User: The target is a bacterial GDP-mannose 4,6-dehydratase.

Target sequence: MFNHESPLRGETFVTRKITKAVGRISAGIQSKLTLGNLDASRDWGFAKDYVRGMWLMMQHEQPEDWVLATGVTKTVREFAEQAFSYVNLNWEDYVISSEKYFRPNEVDYLLGDSSKARKQLSWEPSVDFKGLVQIMVDHDINEAKKI

Starting minibinder: QSSVIVVRHEGIRVEIRFSEYGPDAEAALEELIREVREELASGPPNPARARRTVEFFERVLEKLREREQ

A model of the two together, with the target as the first chain:
């Protein structure tokens, strides 16, 4: 399993569920998207930024403990809004939030503190939230064309 | 949703919050591993670091592949 969002793993991951729906809705083969708790928050980052961070760690003179994370949280609502906006759609026309999909005791405080890596390795994510969403939506628009 | 991977190798520990879409993460890791292996074969300035780098990235790649199953 990828620890990052991926088309191969993404049908159970909320980010991929959203971008897959955007691609399919844009292609006219899906009409609605049902999600769980829209207010759940996550730290979402781009995999190539983490690969670069790991490279910098290995150039560091001593073995140490590191955390790589963007340090920015966004809600599922914000992800959906951005993904639908990217294709000029209003997410409110398509997204339904259902308590059936709420996870019991869902709290995501997996926000990582990457300040050590930023200070000691000069590591910074190169893809911001908007860019990440664009990458994922573009991929799934193309995937929907293959249906 | 698991967006965290922890890798430990030879005194290095990294915790990575992978909550991003990145379809070529494995490809990027494979390319880096190949490049460092070529450097090892040609006599790098710090062979121990180059070897440790390859081994660490191989462990990361293994973790990524295991989670795909």

Every structure and binding outcome here is a computed prediction, and nothing has been measured.

In the first trial, how would mutating the binder's Arg67 to Ala change its engagement with the target?

Reply: Predicted engagement is essentially unchanged. Position 67 lies in the binder's second helix, where neither arginine nor alanine keeps a consistent hold on the target. The starting design remains the parent sequence, the best so far, on which the next mutation is made.

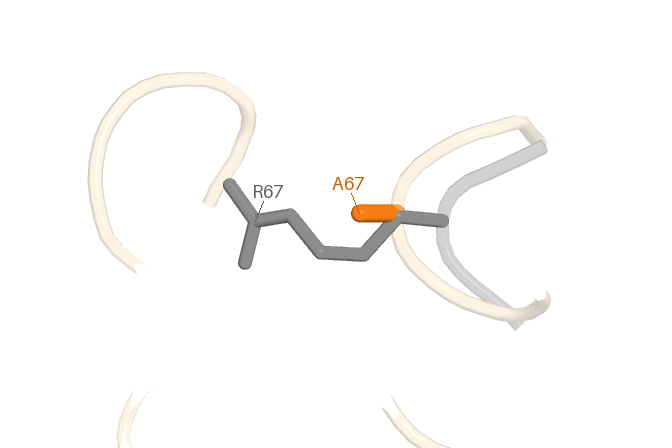
Arg67 to Ala, with the old binder overlaid on the new pose and no target residue near enough to draw; close-ups show old side chains in gray, new ones in orange and target residues in blue. Dashes in these pictures mark polar contacts in a single prediction; only those that persist from model to model count as bonds in the text.

User: Does Ala28 to Val weaken or strengthen binding?

Reply: Neither; predicted binding is steady. In the binder's first helix, alanine only grazes the target's Val51, while the larger valine rests against the target's Lys48. That contact brings no clear benefit, so Ala28 stays.

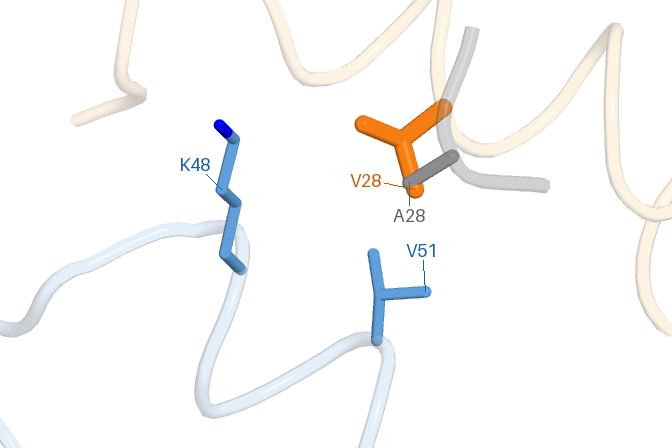
Ala28 to Val, with target Lys48 and Val51.

User: Does Ser19 to Gly give the target a stronger partner than the parent sequence?

Reply: No, an equivalent one is predicted. In the loop after the binder's second strand, serine lies against the target's Trp44. With glycine the binder repositions and forms a backbone hydrogen bond with the target's Asp43 instead. The exchange appears even, and the mutation is dropped.

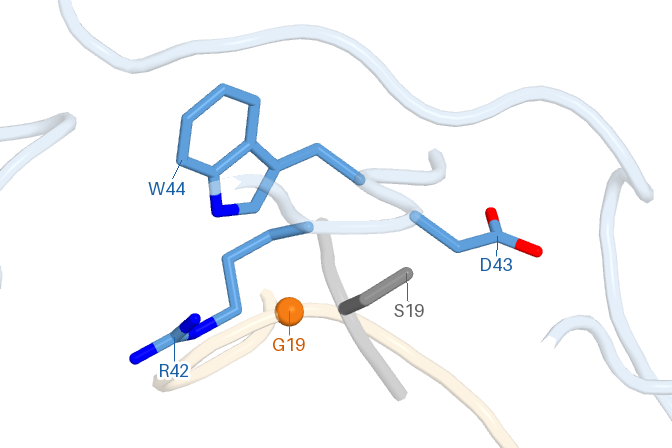
Ser19 to Gly, with the old binder overlaid on the new pose, beside target Arg42, Asp43 and Trp44.

User: How would Arg17 to Phe change engagement?

Reply: It strengthens predicted engagement. Arginine, on the second strand, touches the target's Ala69, Leu110 and Gly112 and hydrogen-bonds to the Leu110 backbone. Phenylalanine gives up Leu110 but adds the target's Asp43, Val67 and Leu111, while keeping the bonds from its own backbone to target Tyr50 and Leu68. The binder also shifts, and its Ser19 gains a backbone bond with target Gly45. An aromatic ring probably fills this largely nonpolar patch better than a flexible, charged chain. Phe17 enters the parent sequence.

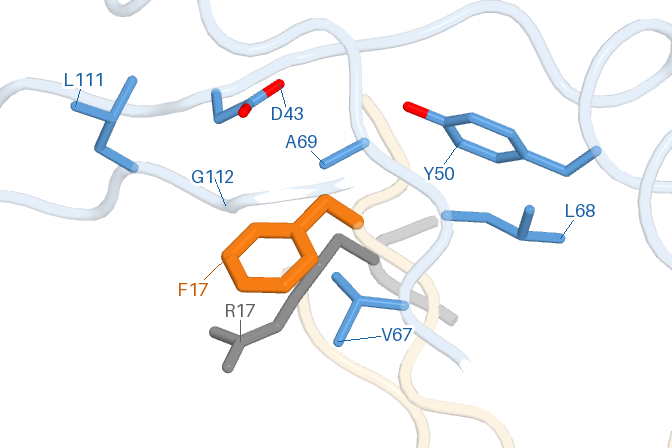
Arg17 to Phe, with target Asp43, Tyr50, Val67, Leu68, Ala69, Leu111 and Gly112.

User: Does Phe17 to Tyr weaken or strengthen binding?

Reply: Neither, according to the prediction. Tyrosine fills the same patch and adds a backbone bond with target Gly45, while the binder's Glu20 loses touch with target Met136. The shared ring seems to be what counts, with the hydroxyl merely tolerated. Phe17 stays.

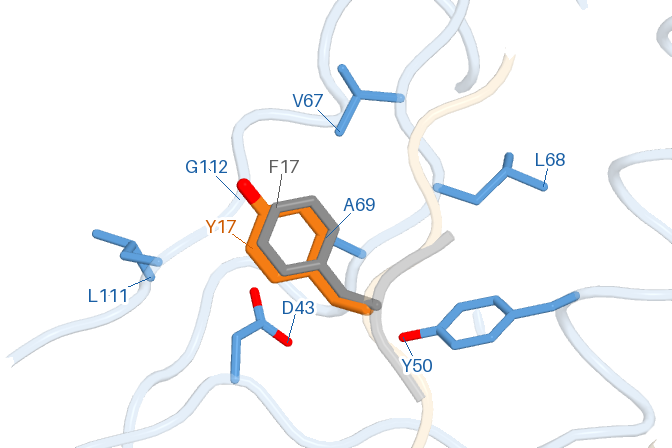
Phe17 to Tyr, with target Asp43, Val67, Ala69, Leu111 and Gly112.

User: Does Tyr21 to Met make a stronger partner?

Reply: No, the modelled partner is comparable. This loop tyrosine only brushes the target's Phe13 and Ala47. Methionine settles against target Ala47 and Tyr50, but the binder's Ser19 loses its hydrogen bonds to target Gly45. Gain and loss may cancel, and Tyr21 is retained.

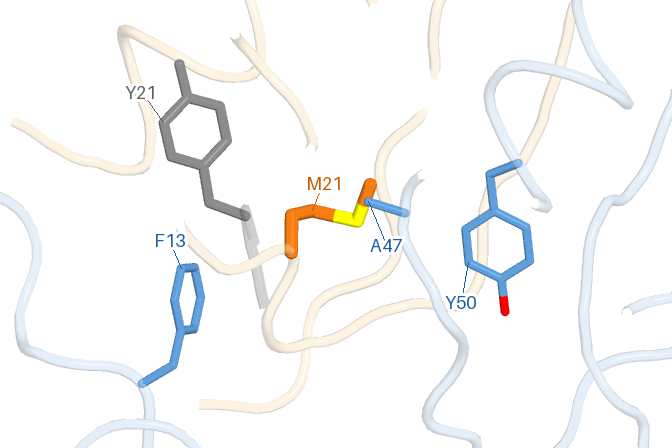
Tyr21 to Met, with target Phe13, Ala47 and Tyr50.

User: How would Phe18 to Ala together with Leu32 to Ile change engagement?

Reply: They leave predicted engagement about where it was. Shrinking loop residue 18 removes its contact with target Ala47 but preserves the one with Tyr50. In the first helix, isoleucine meets target Trp55 just as leucine does. The binder's Arg49 also lets go of target Gln59. A large ring at 18 seems dispensable in this setting, but neither mutation is kept.

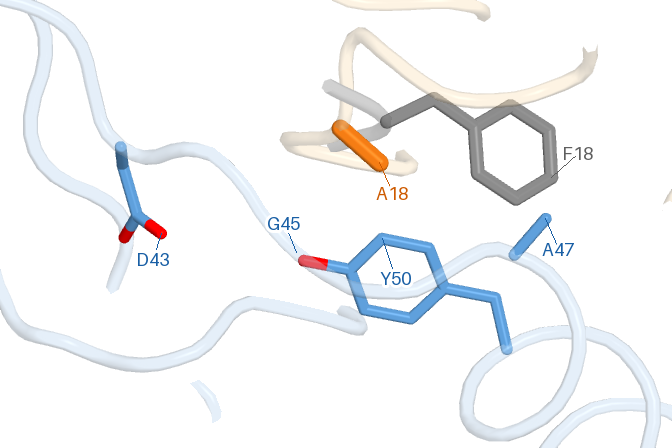
Phe18 to Ala, with target Asp43, Gly45, Ala47 and Tyr50.

User: Does Arg67 to Val weaken or strengthen binding?

Reply: Neither; computed binding holds level. In the current parent sequence, Arg67 reaches the target's Phe13, whereas valine only skims the target's Arg9. The binder's Glu20 loses contact with Phe13 too. These contacts appear to contribute little, and Arg67 stays.

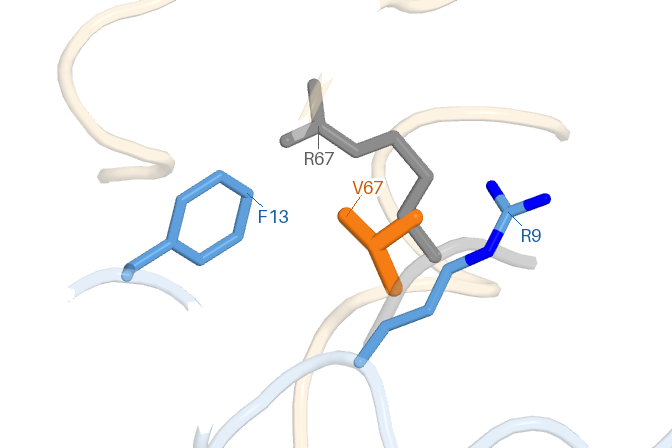
Arg67 to Val, with target Arg9 and Phe13.

User: Do Ser3 to Asp and Leu29 to Thr together give the target a stronger partner?

Reply: Yes, a stronger one is predicted. Near the binder's N-terminus, serine makes only glancing contact with the target's Arg42, Trp44 and Leu110, while negatively charged aspartate forms a salt bridge with Arg42. In the first helix, the smaller threonine largely withdraws from target Val51, which the binder's Leu32 and Phe57 now contact. Binder Glu20 loses target Met136. Either the charge pairing or the repacking could explain the gain, and this trial cannot separate them. Both mutations carry forward.

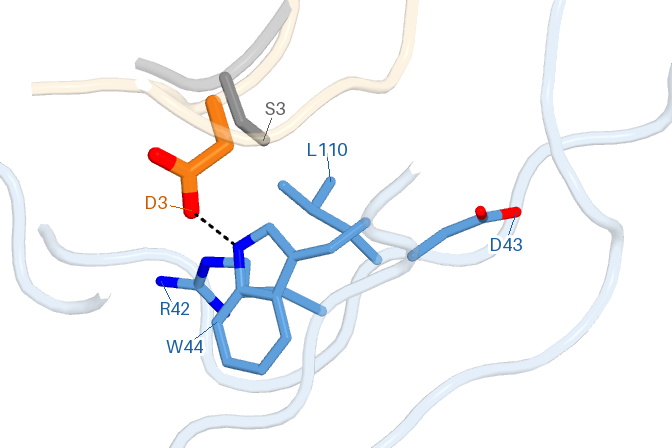
Ser3 to Asp, with target Arg42, Asp43, Trp44 and Leu110.

User: How would Phe18 to Gln with Phe57 to Tyr change engagement?

Reply: They sharply weaken predicted engagement. Phe18 rests on the target's Gly45 and Tyr50, but glutamine makes only faint contacts. Phe57, in the second helix, lies against target Val51, Met54 and Trp55. Tyrosine keeps the Met54 contact but meets the other two through hydrogen bonds to their backbone, and binder Arg49 gains a similar bond to target Gln59.

The extra bonds evidently do not compensate. Since alanine was tolerated at 18, a polar hydroxyl on the greasy surface around 57 is a plausible culprit, though neither mutation is tested alone. Both are discarded.

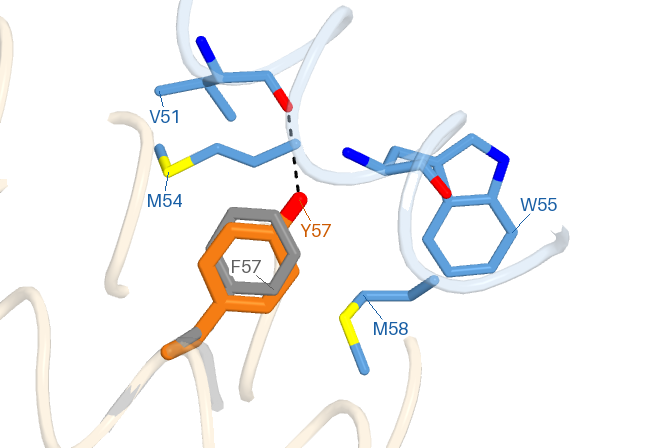
Phe57 to Tyr, with target Val51, Met54, Trp55 and Met58.

User: Does Val60 to Met weaken or strengthen binding?

Reply: It weakens predicted binding. Both side chains reach from the second helix to the target's Met54, and the binder's Val14 even gains contact with it, so the contacts do not explain the loss. A compact valine may simply fit better than a long, flexible methionine. Val60 stays.

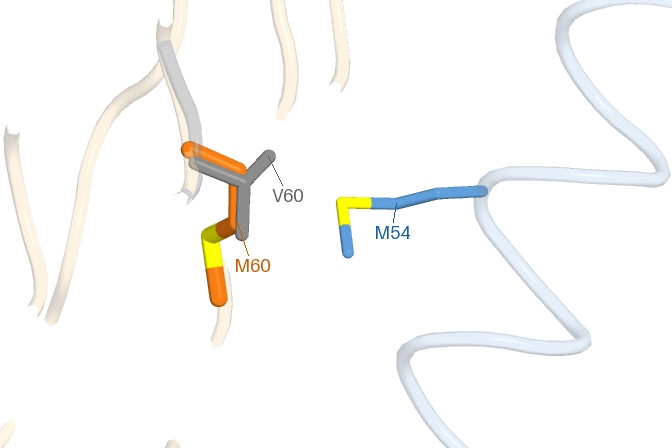
Val60 to Met, with target Met54.

User: Does Phe17 to Asp make a stronger partner?

Reply: No, a much weaker one is predicted. The ring's contacts with target Asp43, Val67, Ala69, Leu111 and Gly112 vanish, as do the backbone bonds to target Tyr50 and Leu68. Aspartate instead hydrogen-bonds to target Tyr109, and the binder's Leu32 and Phe57 come away from target Val51. Aspartate is probably too short and polar for a patch that arginine can partly cover and an aromatic ring fills, and target Asp43 may repel it. Phe17 remains.

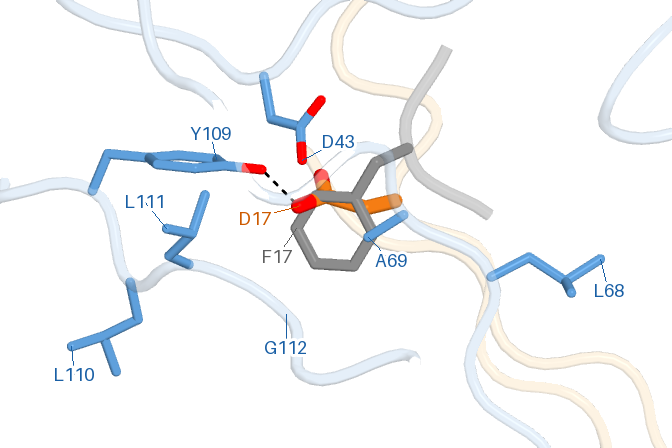
Phe17 to Asp, with target Asp43, Leu68, Ala69, Tyr109, Leu111 and Gly112.

User: How would Ile16 to Leu with Tyr21 to Pro change engagement?

Reply: Modelled engagement hardly moves. On the second strand, leucine keeps isoleucine's contacts with target Tyr50 and Met54 and adds Leu68. Proline trades tyrosine's light touch on target Arg16 and Met136 for contact with target Phe13. Binder Glu15, Ser19 and Arg49 also gain contacts, with no net benefit. Position 16 seems to accept either branched hydrophobic residue, and the parent sequence is unchanged.

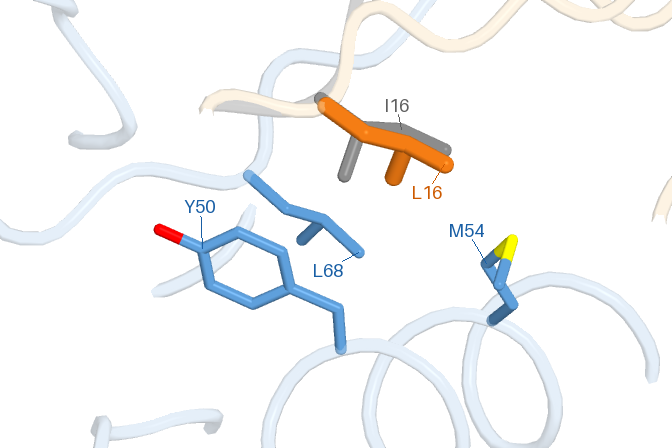
Ile16 to Leu, with target Tyr50, Met54 and Leu68.

User: On the current parent sequence, does Arg67 to Ala weaken or strengthen binding?

Reply: Neither; the prediction is again steady. Arginine's contact with target Phe13 dwindles to a graze. Binder Phe18 moves from target Tyr50 to Phe13, and binder Glu20 regains target Met136. Position 67 appears to have little influence, and the arginine stays.

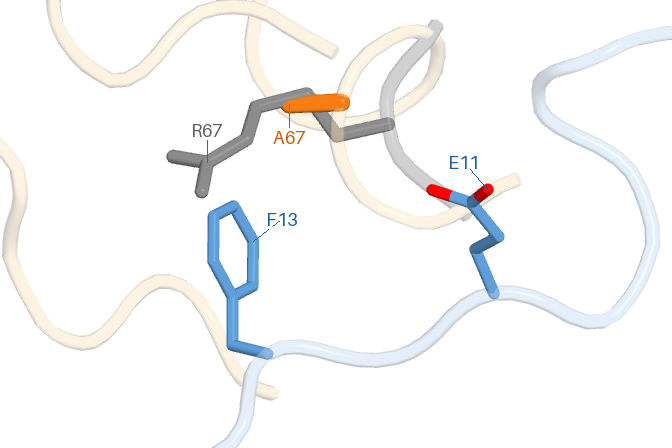
Arg67 to Ala, with target Glu11 and Phe13.

User: Does Glu68 to Gln give the target a stronger partner?

Reply: No, the two are predicted to be on a par. At the end of the second helix, neither residue makes lasting contact with the target, so removing the charge probably has little to act on. Glu68 is retained.

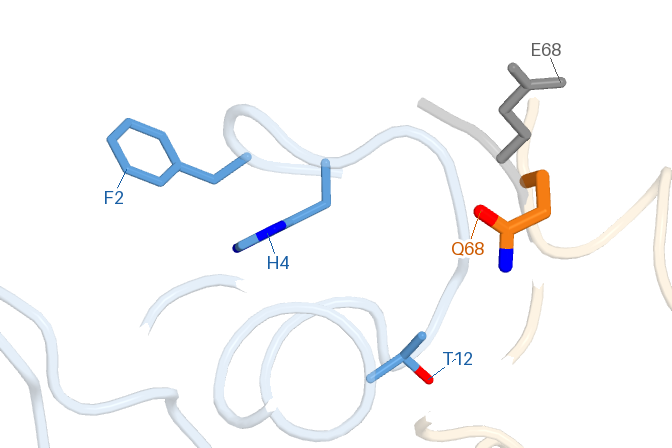
Glu68 to Gln, with target Phe2, His4 and Thr12.

User: How would Asp3 to Asn with Arg49 to Ala change engagement?

Reply: They weaken predicted engagement. Neutral asparagine still touches target Arg42, adds Trp44 and hydrogen-bonds to the target's Asp43 backbone, but it cannot form the salt bridge. In the second helix, alanine loses arginine's contact with target Gln59. Elsewhere, binder Ser19 gains target Leu132 and binder Arg67 loses target Phe13. The missing charge pair may matter, but so may the loss of Arg49. Neither mutation is kept.

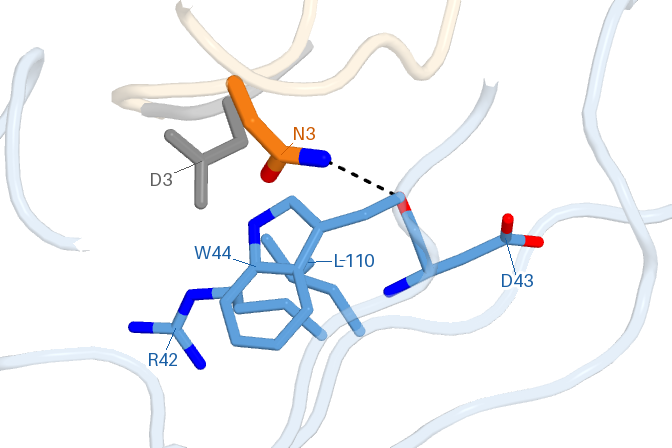
Asp3 to Asn, with target Arg42, Asp43, Trp44 and Leu110.

User: Does Ser2 to Asn weaken or strengthen binding?

Reply: Neither; expected binding stays much the same. Serine, at the binder's N-terminal end, has no settled contact, and asparagine only brushes target Phe13. That is probably too marginal to matter, so Ser2 stays.

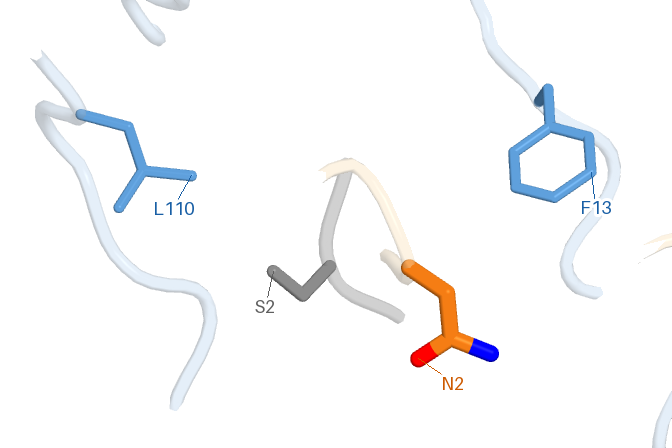
Ser2 to Asn, with target Phe13 and Leu110.

User: Does Ser19 to Pro make a stronger partner?

Reply: Yes, the prediction is a stronger partner. Serine lies against target Trp44, whereas proline sits on target Ala47 and Tyr50. Binder Phe18 moves from Tyr50 to target Arg42 and Asp43, and binder Val14 gains target Met54. Proline's nonpolar ring and restricted backbone may hold the loop in a better-fitting shape, which glycine would not do.

The gain comes even though binder Leu32 leaves target Val51 and the salt bridge from binder Asp3 to target Arg42 breaks, so that bridge is not essential in this arrangement. Pro19 joins the parent sequence.

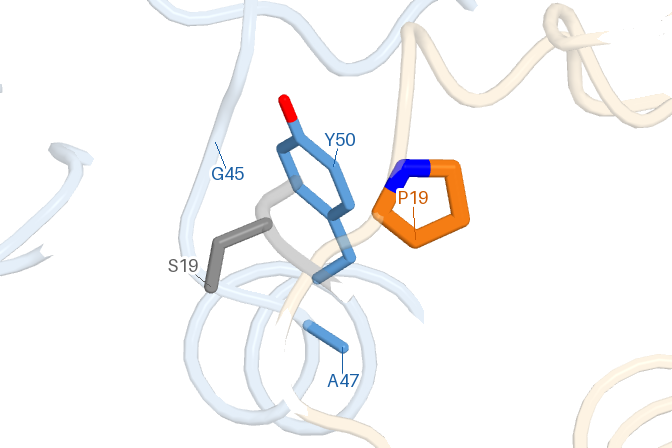
Ser19 to Pro, with the old binder overlaid on the new pose, beside target Gly45, Ala47 and Tyr50.

User: How would Glu20 to Gly with Tyr21 to Pro change engagement?

Reply: They weaken predicted engagement. With Pro19 in place, binder Glu20 hydrogen-bonds to target Thr15, touches Trp44, Leu132 and Met136, and makes backbone bonds with Gly45 and Ala47. Binder Tyr21 lies against target Phe46, Ile135, Met136 and His139. After mutation, glycine merely grazes target Phe13 and proline rests on it. Binder Phe18 returns to target Tyr50, Pro19 picks up target Thr15, and Val14 loses target Met54.

Proline at 21 was tolerated when tyrosine was scarcely engaged, so its cost may depend on the loop's shape, though Gly20 could equally be responsible. Neither is kept.

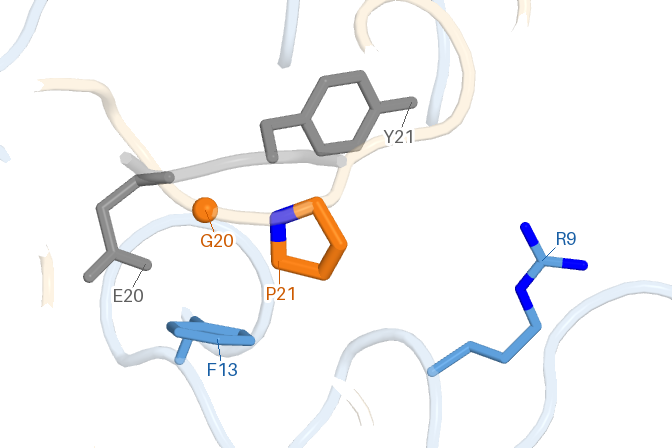
Glu20 to Gly and Tyr21 to Pro, with the old binder overlaid on the new pose, beside target Arg9 and Phe13.

User: Which design is best overall, and what does this target want from a binder?

Reply: The best design carries Ser3 to Asp, Arg17 to Phe, Ser19 to Pro and Leu29 to Thr. It is predicted to bind far better than the starting design, with a confidently modelled interface.

Final sequence: QSDVIVVRHEGIRVEIFFPEYGPDAEAATEELIREVREELASGPPNPARARRTVEFFERVLEKLREREQ

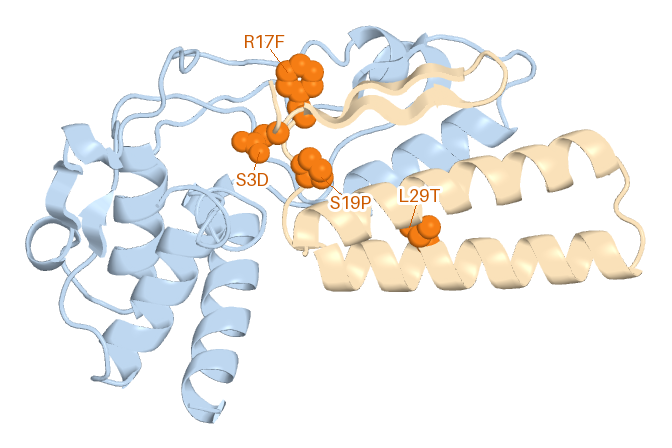
The whole final complex, with the target in pale blue, the binder in pale orange and side chains that differ from the start as orange spheres.

The predictions favor a binder whose second strand pairs with the target's strand, through backbone bonds from binder Arg13, Glu15 and Phe17 to target Glu64, Trp66 and Leu68. Nonpolar side chains at binder positions 12, 14 and 16 accompany this pairing. Position 17 does best with an aromatic ring, phenylalanine or tyrosine, against target Val67, Ala69, Leu111 and Gly112.

The target's helical surface around Met54, Trp55 and Met58 is covered by the binder's Leu32, Val36, Thr53, Phe56, Phe57 and Val60, and appears to prefer well-fitted, mostly hydrophobic side chains. In the loop, the predictions favor proline at 19, with Glu20 and Tyr21 retained to reach target Thr15, Phe46 and the helix bearing Met136. Asp3 and Thr29 help as a pair, although the salt bridge does not survive in the final model. Binder positions 2, 67 and 68 seem to matter little.

The predictions argue against aspartate at 17, methionine at 60, and the pairs Gln18 with Tyr57, Asn3 with Ala49, and Gly20 with Pro21. They favor a close nonpolar fit around an intact strand pairing over simply adding hydrogen bonds.